The target is a peroxiredoxin from a Verrucomicrobiales bacterium.

Target sequence: MAEPEVKNRKPRLLILIDSDPRTSPRPAEALRVAGGIGVWEQVQVSVVLRHAASWAYSANAEGLKGGRMFRQFIGMVRESGGEVYVQASEETMQVIDAETLMQRNLKDSRLAELAAGADYLMRF

Starting nanobody, numbered sequentially along the chain, as is the target: QVQLVESGGGLVQAEGSLRLSCLVSGDTFDYAVLGWYRQAPGKQREFVARILGDGNTKYADSVRGRFTISKDNSKKTLYLQMGSLQPEDTAVYYCRLVDYDDYWGQGTQVTVSS

Here is the predicted structure of the unmutated complex.
Amino acid sequence: MAEPEVKNRKPRLLILIDSDPRTSPRPAEALRVAGGIGVWEQVQVSVVLRHAASWAYSANAEGLKGGRMFRQFIGMVRESGGEVYVQASEETMQVIDAETLMQRNLKDSRLAELAAGADYLMRF
Amino acid sequence: QVQLVESGGGLVQAEGSLRLSCLVSGDTFDYAVLGWYRQAPGKQREFVARILGDGNTKYADSVRGRFTISKDNSKKTLYLQMGSLQPEDTAVYYCRLVDYDDYWGQGTQVTVSS
Repeated sequence: MAEPEVKNRKPRLLILIDSDPRTSPRPAEALRVAGGIGVWEQVQVSVVLRHAASWAYSANAEGLKGGRMFRQFIGMVRESGGEVYVQASEETMQVIDAETLMQRNLKDSRLAELAAGADYLMRF
Repeated sequence: QVQLVESGGGLVQAEGSLRLSCLVSGDTFDYAVLGWYRQAPGKQREFVARILGDGNTKYADSVRGRFTISKDNSKKTLYLQMGSLQPEDTAVYYCRLVDYDDYWGQGTQVTVSS
């Protein structure tokens, strides 16, 4: 059975987050939006927490603006079939666990592939 | 660290009921996404139900109306109430917690005899 002309795949949304969750509420707000969209299951959501934004994966989420809600929002995206990547800085590599880095730390080329495949792009 | 321990599985006759429990250690329970999955012999693991931190639930079509997911934040325990059980519900049932990472229990066997 083939349905080549009908777009059967979900639209792809890429959300880039650059702001620092230690000083700004925007990373938590962006992830809440991402999680809410993801649970609709009408859109394939990918999030990239770039540089300072990657503090959102730190062990001490309570020190961030958004607090413990980062865990919930990230979980909502991931449970819905999306993913939350990082582009860690040298600083955040020290506070993000090794498994997360191995699985979710993106090189620029991989980010470029995600961007090229995206139907929509949001920046925070 | 997060650990998940399922209990409550067993052998039950068709049309019977069973309640699964999943005790979660760690401090993320209240806010994490929690769910139940199952794997029948020779089949891929499949989604059964999940509950969000705000209480919102979702069920697989095959169990809607028969199964109820719930949780008790004070006991850090996730539940699956299974009613009107059929032989095709036979599987190992796993609880799952999702936040920064995926955490899975070791599973509990549910066997429904005709």

All structures here are computed, and every binding outcome is a prediction drawn from their interfaces rather than a measurement.

## Trial 1: position 100

If leucine is introduced in place of the binder's Tyr100, in CDR3, predicted binding stays about the same. Tyrosine lies against the target's Tyr57, Phe70, Arg71 and Ile74 and hydrogen-bonds to the backbone of Ala56. Leucine gives up Phe70 and that bond but keeps the other packing, while the binder's backbone gains hydrogen bonding to the target's Arg78. Nonpolar bulk may therefore matter more here than the hydroxyl. The starting design remains the incumbent.

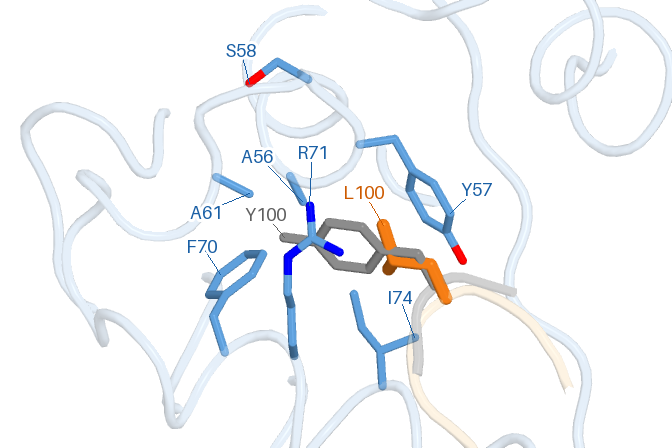
Leucine (orange) in place of the binder's Tyr100 (gray), with target residues in blue, including Ala56, Tyr57, Phe70, Arg71 and Ile74. Here and below, any dashes link polar atoms that lie close in one sampled model; a bond that most other predictions lack is treated as absent in the text.

## Trial 2: positions 33 and 100

Predicted affinity with glycine in place of Val33 and tryptophan in place of Tyr100 stands far below the incumbent's. The variant finds no reliable binding arrangement. Val33, in CDR1, normally covers the target's helical residues Gly75, Met76 and Glu79. Glycine removes that cover and tryptophan may crowd the tyrosine's site, but their effects cannot be separated.

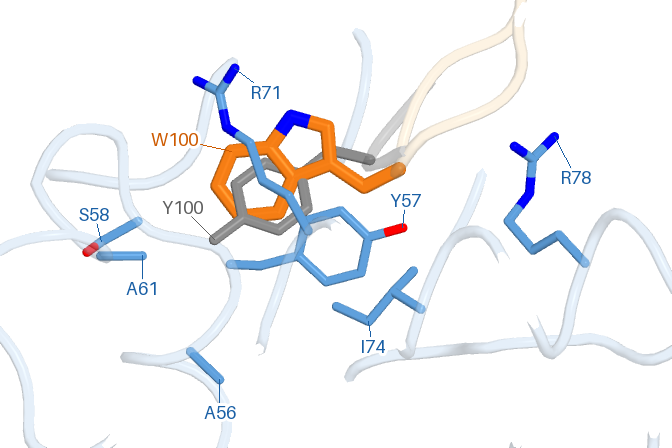
Tryptophan in place of the binder's Tyr100, near the target's Tyr57, Arg71, Ile74 and Arg78.

## Trial 3: positions 58 and 100

With histidine in place of Lys58 and leucine in place of Tyr100, the binder is expected to hold the target far less strongly. No dependable complex emerges. Because the leucine alone is tolerated, suspicion falls on the histidine, by itself or in combination. Lys58, in CDR2, forms a salt bridge with Glu41 in a target loop, which a shorter, mostly uncharged side chain would struggle to maintain.

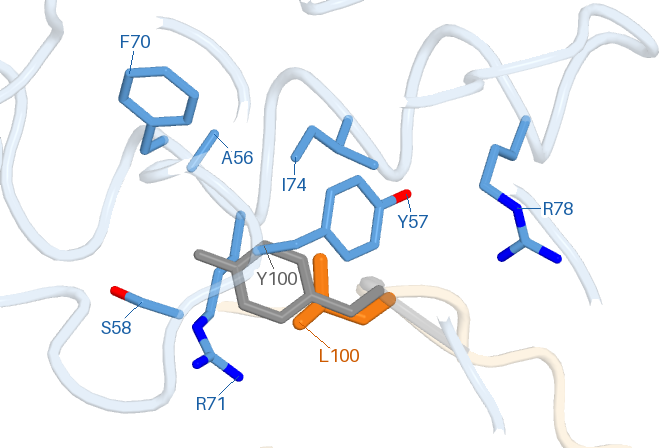
Leucine in place of the binder's Tyr100, near the target's Tyr57, Phe70, Arg71 and Ile74.

## Trial 4: position 50

If lysine is introduced in place of Arg50, in CDR2, modelled binding weakens. Lysine keeps both the packing and the salt bridge with the target's Glu79, but contacts change elsewhere. The binder's Val33 leaves Gly75 and its Lys58 loses the bridge to Glu41, while CDR1 gains contacts with the target's Arg71 and Gln72. Positive charge alone seems insufficient, and arginine's longer reach may seat the binder better.

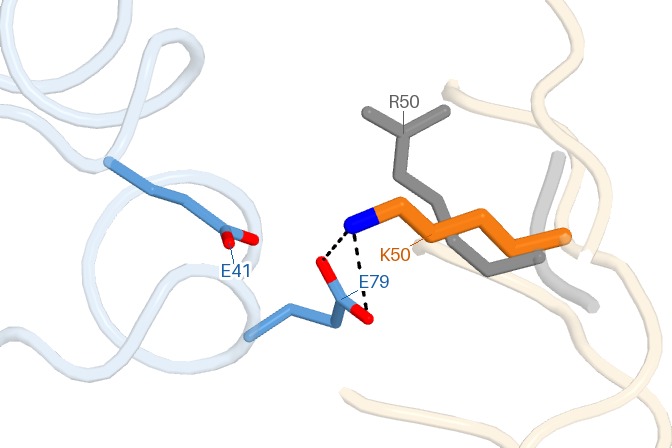
Lysine in place of the binder's Arg50, with the target's Glu41 and Glu79.

## Trial 5: position 31

Computed affinity with serine in place of Tyr31, in CDR1, is about level with the incumbent's. The tyrosine rests on the target's Arg68 and Met69, whereas serine only grazes Arg68, Arg71 and Gln72. The binder's Thr28 picks up contact with Arg71, perhaps compensating. The ring appears dispensable, but removing it brings no clear gain and the incumbent stands.

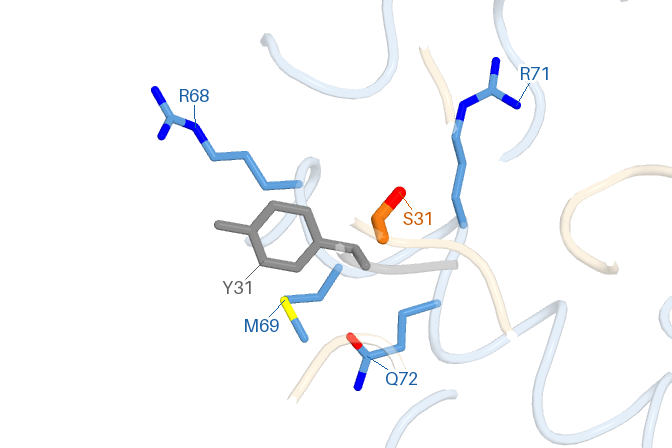
Serine in place of the binder's Tyr31, with the target's Arg68, Met69, Arg71 and Gln72.

## Trial 6: position 98

Given glutamine in place of Val98, in CDR3, the binder is predicted to bind far less strongly. Its placement on the target becomes uncertain. Valine sits against the target's Gly75, where the absence of a side chain lets a compact nonpolar group approach the helix closely. A longer, polar glutamine probably fits that space poorly.

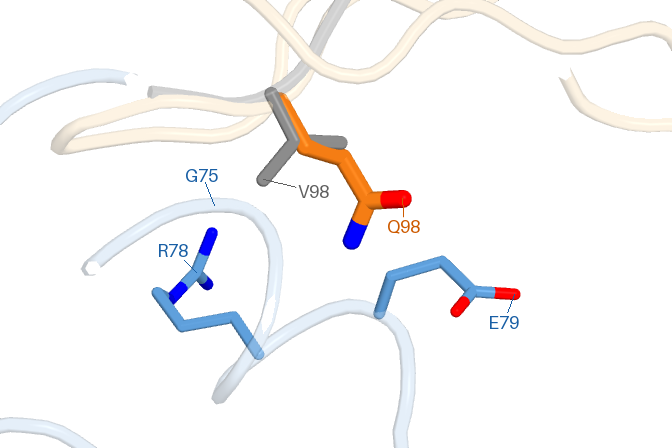
Glutamine in place of the binder's Val98, with the target's Gly75, Arg78 and Glu79.

## Trial 7: position 52

If glycine is introduced in place of Leu52, in CDR2, predicted binding weakens sharply. The variant has no convincing bound position. Leucine makes a hydrophobic contact with the target's Met76, and glycine has no side chain to supply it. Lost burial is a likely cause, possibly compounded by a looser loop.

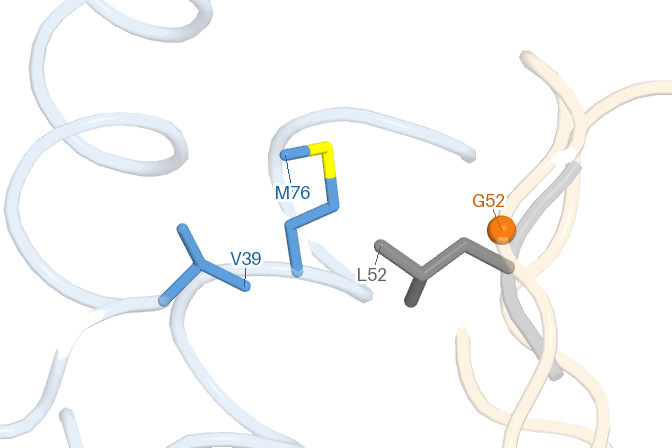
Glycine in place of the binder's Leu52, with the target's Val39 and Met76.

## Trial 8: position 32

Predicted affinity with glycine in place of Ala32, in CDR1, stands above the incumbent's. Neither residue touches the target steadily, so the effect seems indirect. The binder's Tyr31 gains a backbone-to-backbone hydrogen bond with the target's Gln72, and the backbone of its Asp99 bonds to Arg78. Glycine may let the loop settle closer to the helix. This variant becomes the incumbent.

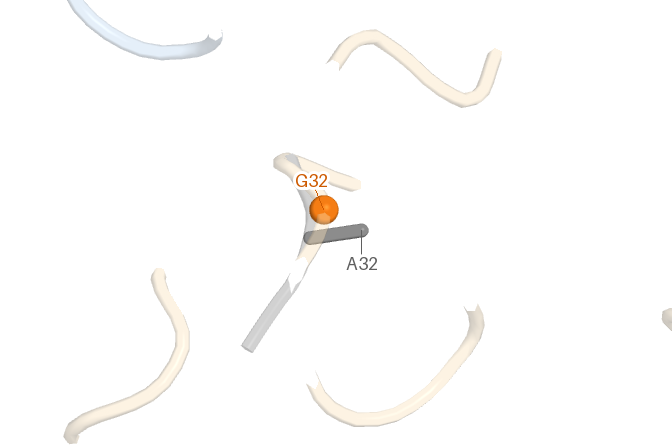
Glycine in place of the binder's Ala32, with no target residue close enough to be drawn.

## Trial 9: positions 50 and 96

With methionine in place of Arg50 and serine in place of Arg96, the binder is expected to bind far less strongly. No reliable complex is modelled. Arg50 lies against the target's Glu79, and Arg96, in CDR3, brushes the same residue. Stripping positive charge from around this acidic side chain plausibly explains the loss, although neither swap is tested alone.

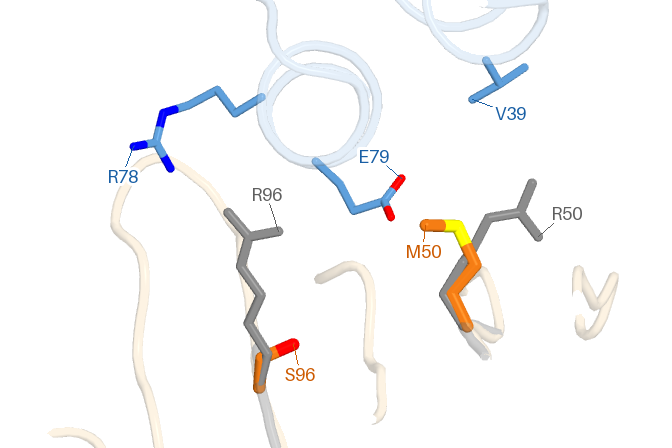
Methionine and serine in place of the binder's Arg50 and Arg96, laid onto the earlier design's pose beside the target's Val39, Arg78 and Glu79.

## Trial 10: positions 52 and 58

If phenylalanine is introduced in place of Leu52 and proline in place of Lys58, computed binding weakens greatly. The binder no longer docks convincingly. Proline cannot replace the lysine's salt bridge to the target's Glu41 and may distort the backbone, while a rigid ring may fit against Met76 less well than leucine. Either change, or both, could be responsible.

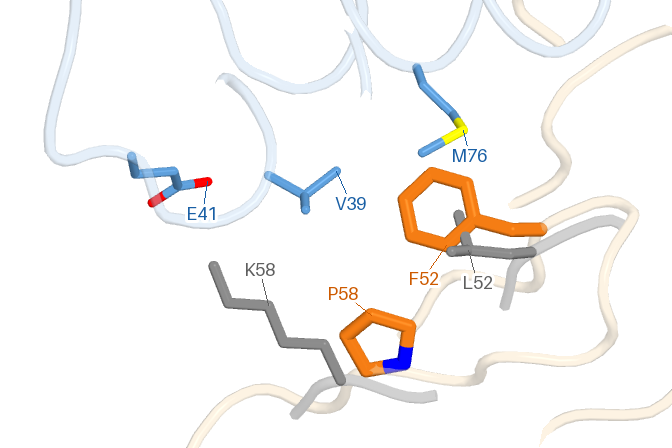
Phenylalanine and proline in place of the binder's Leu52 and Lys58, with the target's Val39, Glu41 and Met76.

## Trial 11: positions 99 and 100

Modelled affinity with glutamine in place of Asp99 and phenylalanine in place of Tyr100 stands above the incumbent's. Glutamine keeps the aspartate's contacts with the target's Arg71 and Arg78 and adds a hydrogen bond to Arg71. Phenylalanine retains the packing against Tyr57, Arg71 and Ile74 and also reaches Phe70. The tyrosine's hydrogen bonds to Ala56 and Arg104 disappear, as does the bond between the binder's Tyr31 and the target's Gln72.

The result is consistent with a site that values nonpolar contact over the hydroxyl, but the credit belongs to the pair. Both swaps join Gly32 in the new incumbent.

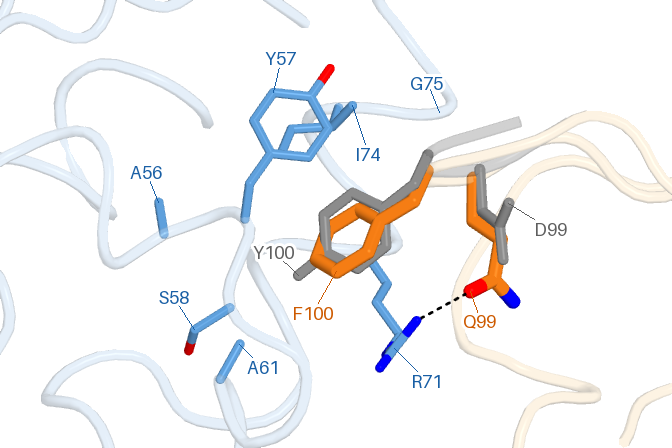
Glutamine and phenylalanine in place of the binder's Asp99 and Tyr100, near the target's Ala56, Tyr57, Arg71 and Ile74.

## Trial 12: position 99

Given asparagine in place of Gln99, the binder is predicted to bind about as strongly. The shorter amide loses the hydrogen bond to the target's Arg71 but still lies against that residue, and the backbone bond to Arg78 persists. The lost bond thus seems to contribute little. The incumbent keeps its glutamine.

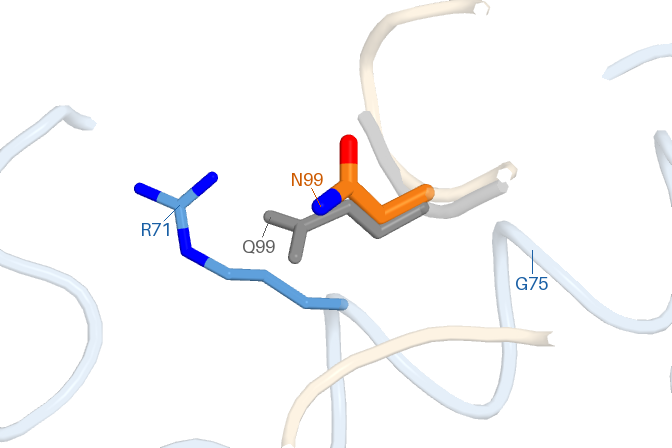
Asparagine in place of the binder's Gln99, with the target's Arg71 and Gly75.

## Trial 13: position 33

If isoleucine is introduced in place of Val33, expected binding stays about the same. Both side chains contact the target's Gly75, Met76 and Glu79. Isoleucine shares valine's branching next to the backbone, and its extra carbon apparently fits without adding anything useful. Valine is retained.

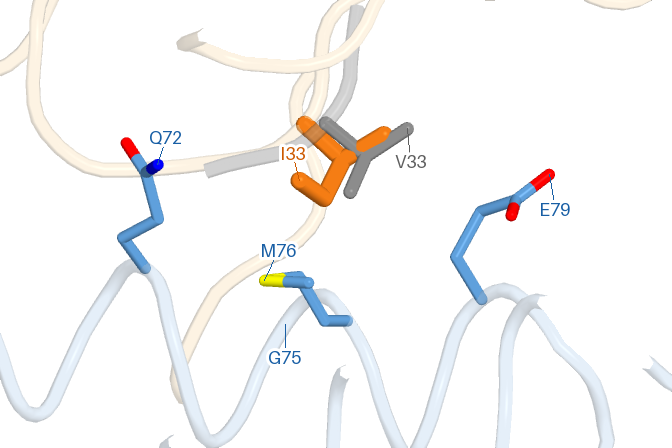
Isoleucine in place of the binder's Val33, with the target's Gln72, Gly75, Met76 and Glu79.

## Trial 14: positions 32 and 50

Predicted affinity with serine in place of Gly32 and glutamate in place of Arg50 falls far below the incumbent's. No trustworthy arrangement is found. Glutamate would turn the salt bridge with the target's Glu79 into a meeting of like charges. Serine also adds bulk where glycine now skims the target's Arg71 and Gln72. Repulsion is the more obvious explanation, but the trial does not isolate it.

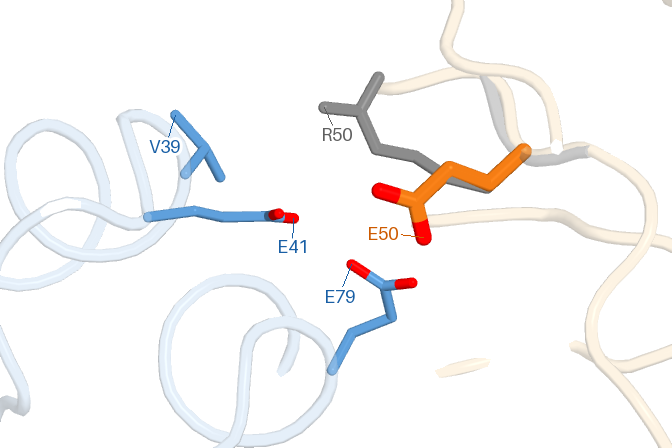
Glutamate in place of the binder's Arg50, laid onto the earlier design's pose beside the target's Val39, Glu41 and Glu79.

## Trial 15: position 101

With phenylalanine in place of Asp101, in CDR3, the binder is predicted to bind more strongly. The aspartate forms a salt bridge with the target's Arg104 in the starting design, but in the incumbent it makes only glancing contact with the target's Arg78, Thr100 and Arg104. Phenylalanine instead lies against the target's Asp97 and Glu99, and the binder's Tyr31 regains contact with Met69. The ring probably helps by adding contact area while removing a negative charge near acidic residues. The swap is carried into the incumbent.

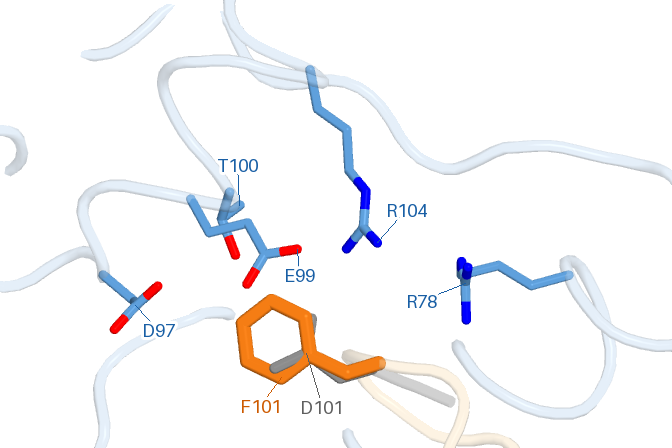
Phenylalanine in place of the binder's Asp101, with the target's Arg78, Asp97, Glu99, Thr100 and Arg104.

## Trial 16: position 31

If aspartate is introduced in place of Tyr31, modelled binding stays about the same. Ring contacts with the target's Arg68 and Met69 give way to a salt bridge with Arg68 and packing against Arg71. The backbones of binder residues 30 and 31 also hydrogen-bond to the target's Gln72. An acid suits these basic neighbors, but the new polar contacts seem only to offset the lost ring, and tyrosine stays.

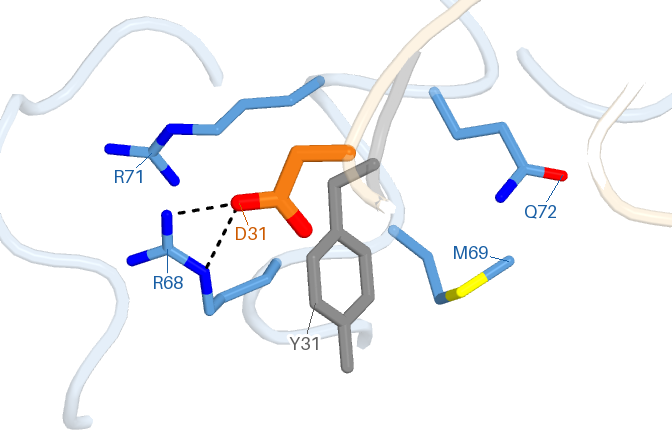
Aspartate in place of the binder's Tyr31, with the target's Arg68, Met69, Arg71 and Gln72.

## Trial 17: position 33

Computed affinity with leucine in place of Val33 stands far below the incumbent's. Valine's contacts with the target's Met76 and Glu79 give way to an uncertain placement of the whole binder. The equally large isoleucine is tolerated in trial 13, so shape is a likelier cause than size. Leucine branches farther from the backbone and may push into the target helix.

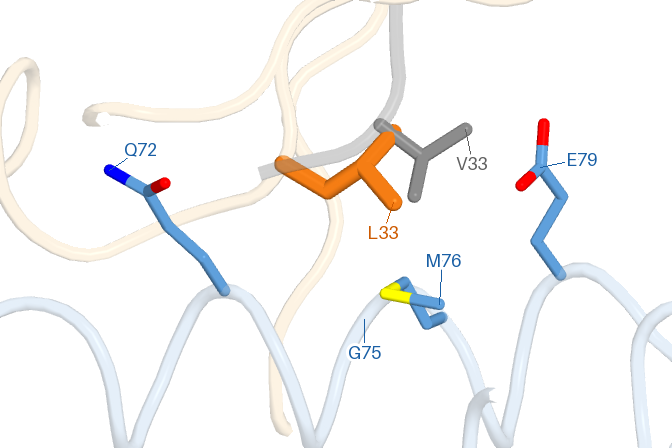
Leucine in place of the binder's Val33, with the target's Gln72, Gly75, Met76 and Glu79.

## Trial 18: positions 31 and 52

With asparagine in place of Tyr31 and methionine in place of Leu52, the binder is expected to bind less strongly. Asparagine trades the target's Arg68 and Met69 for Arg71. Methionine keeps leucine's contacts with Val39 and Met76, but the binder's Lys58 loses its packing against Glu41. The tolerance of position 31 for serine and aspartate hints that methionine is the costlier swap, though neither is tested alone. The incumbent is kept.

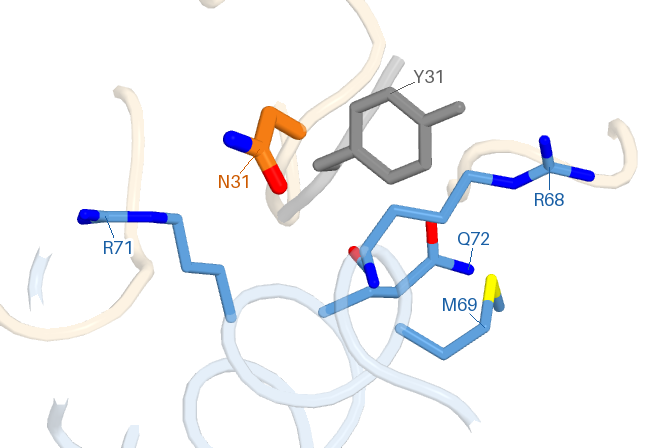
Asparagine in place of the binder's Tyr31, with the target's Arg68, Met69, Arg71 and Gln72.

## The final design and the target's preferences

The best design is that of trial 15, which carries Gly32, Gln99, Phe100 and Phe101. Its modelled interface is confident, and its predicted binding is far better than that of the starting nanobody.

Final sequence: QVQLVESGGGLVQAEGSLRLSCLVSGDTFDYGVLGWYRQAPGKQREFVARILGDGNTKYADSVRGRFTISKDNSKKTLYLQMGSLQPEDTAVYYCRLVQFFDYWGQGTQVTVSS

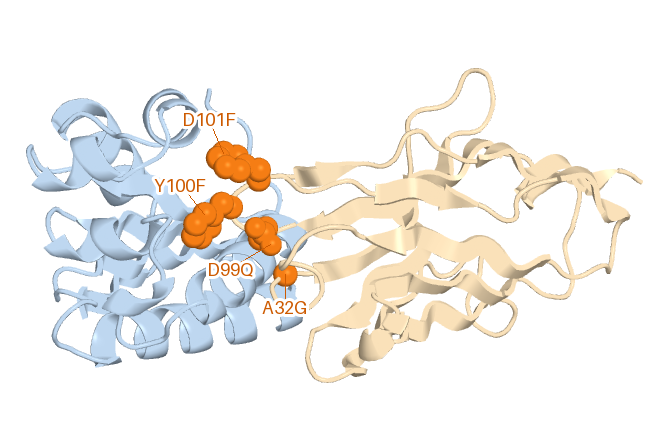
The whole final complex, with the target in pale blue, the binder in pale orange and the side chains that differ from the start as orange spheres.

The predictions favor closely fitted nonpolar side chains against the target's helical stretch from Gly75 to Glu79. The binder does best with valine or isoleucine at 33, valine at 98, and leucine at 52, where it meets the target's Val39 and Met76. They also favor keeping the binder's Arg50 opposite the target's Glu79 and Lys58 opposite Glu41. The binder's Asp27 and Asp102 pair with the target's Arg68 and Arg78, although neither is varied.

In CDR3, the preference is for a large hydrophobic residue at 100, against the target's Tyr57, Arg71 and Ile74, with phenylalanine in the best design. Either amide serves at 99, and phenylalanine is favored over a loosely engaged aspartate at 101. In CDR1, glycine is preferred to alanine at 32, while position 31 accepts tyrosine, serine or aspartate.

The swaps that the predictions most clearly discourage are leucine at 33, glutamine at 98, glycine at 52 and, less severely, lysine at 50. Removing or reversing the positive charges that face the target's Glu41 and Glu79 also looks unfavorable, though that evidence comes from paired swaps.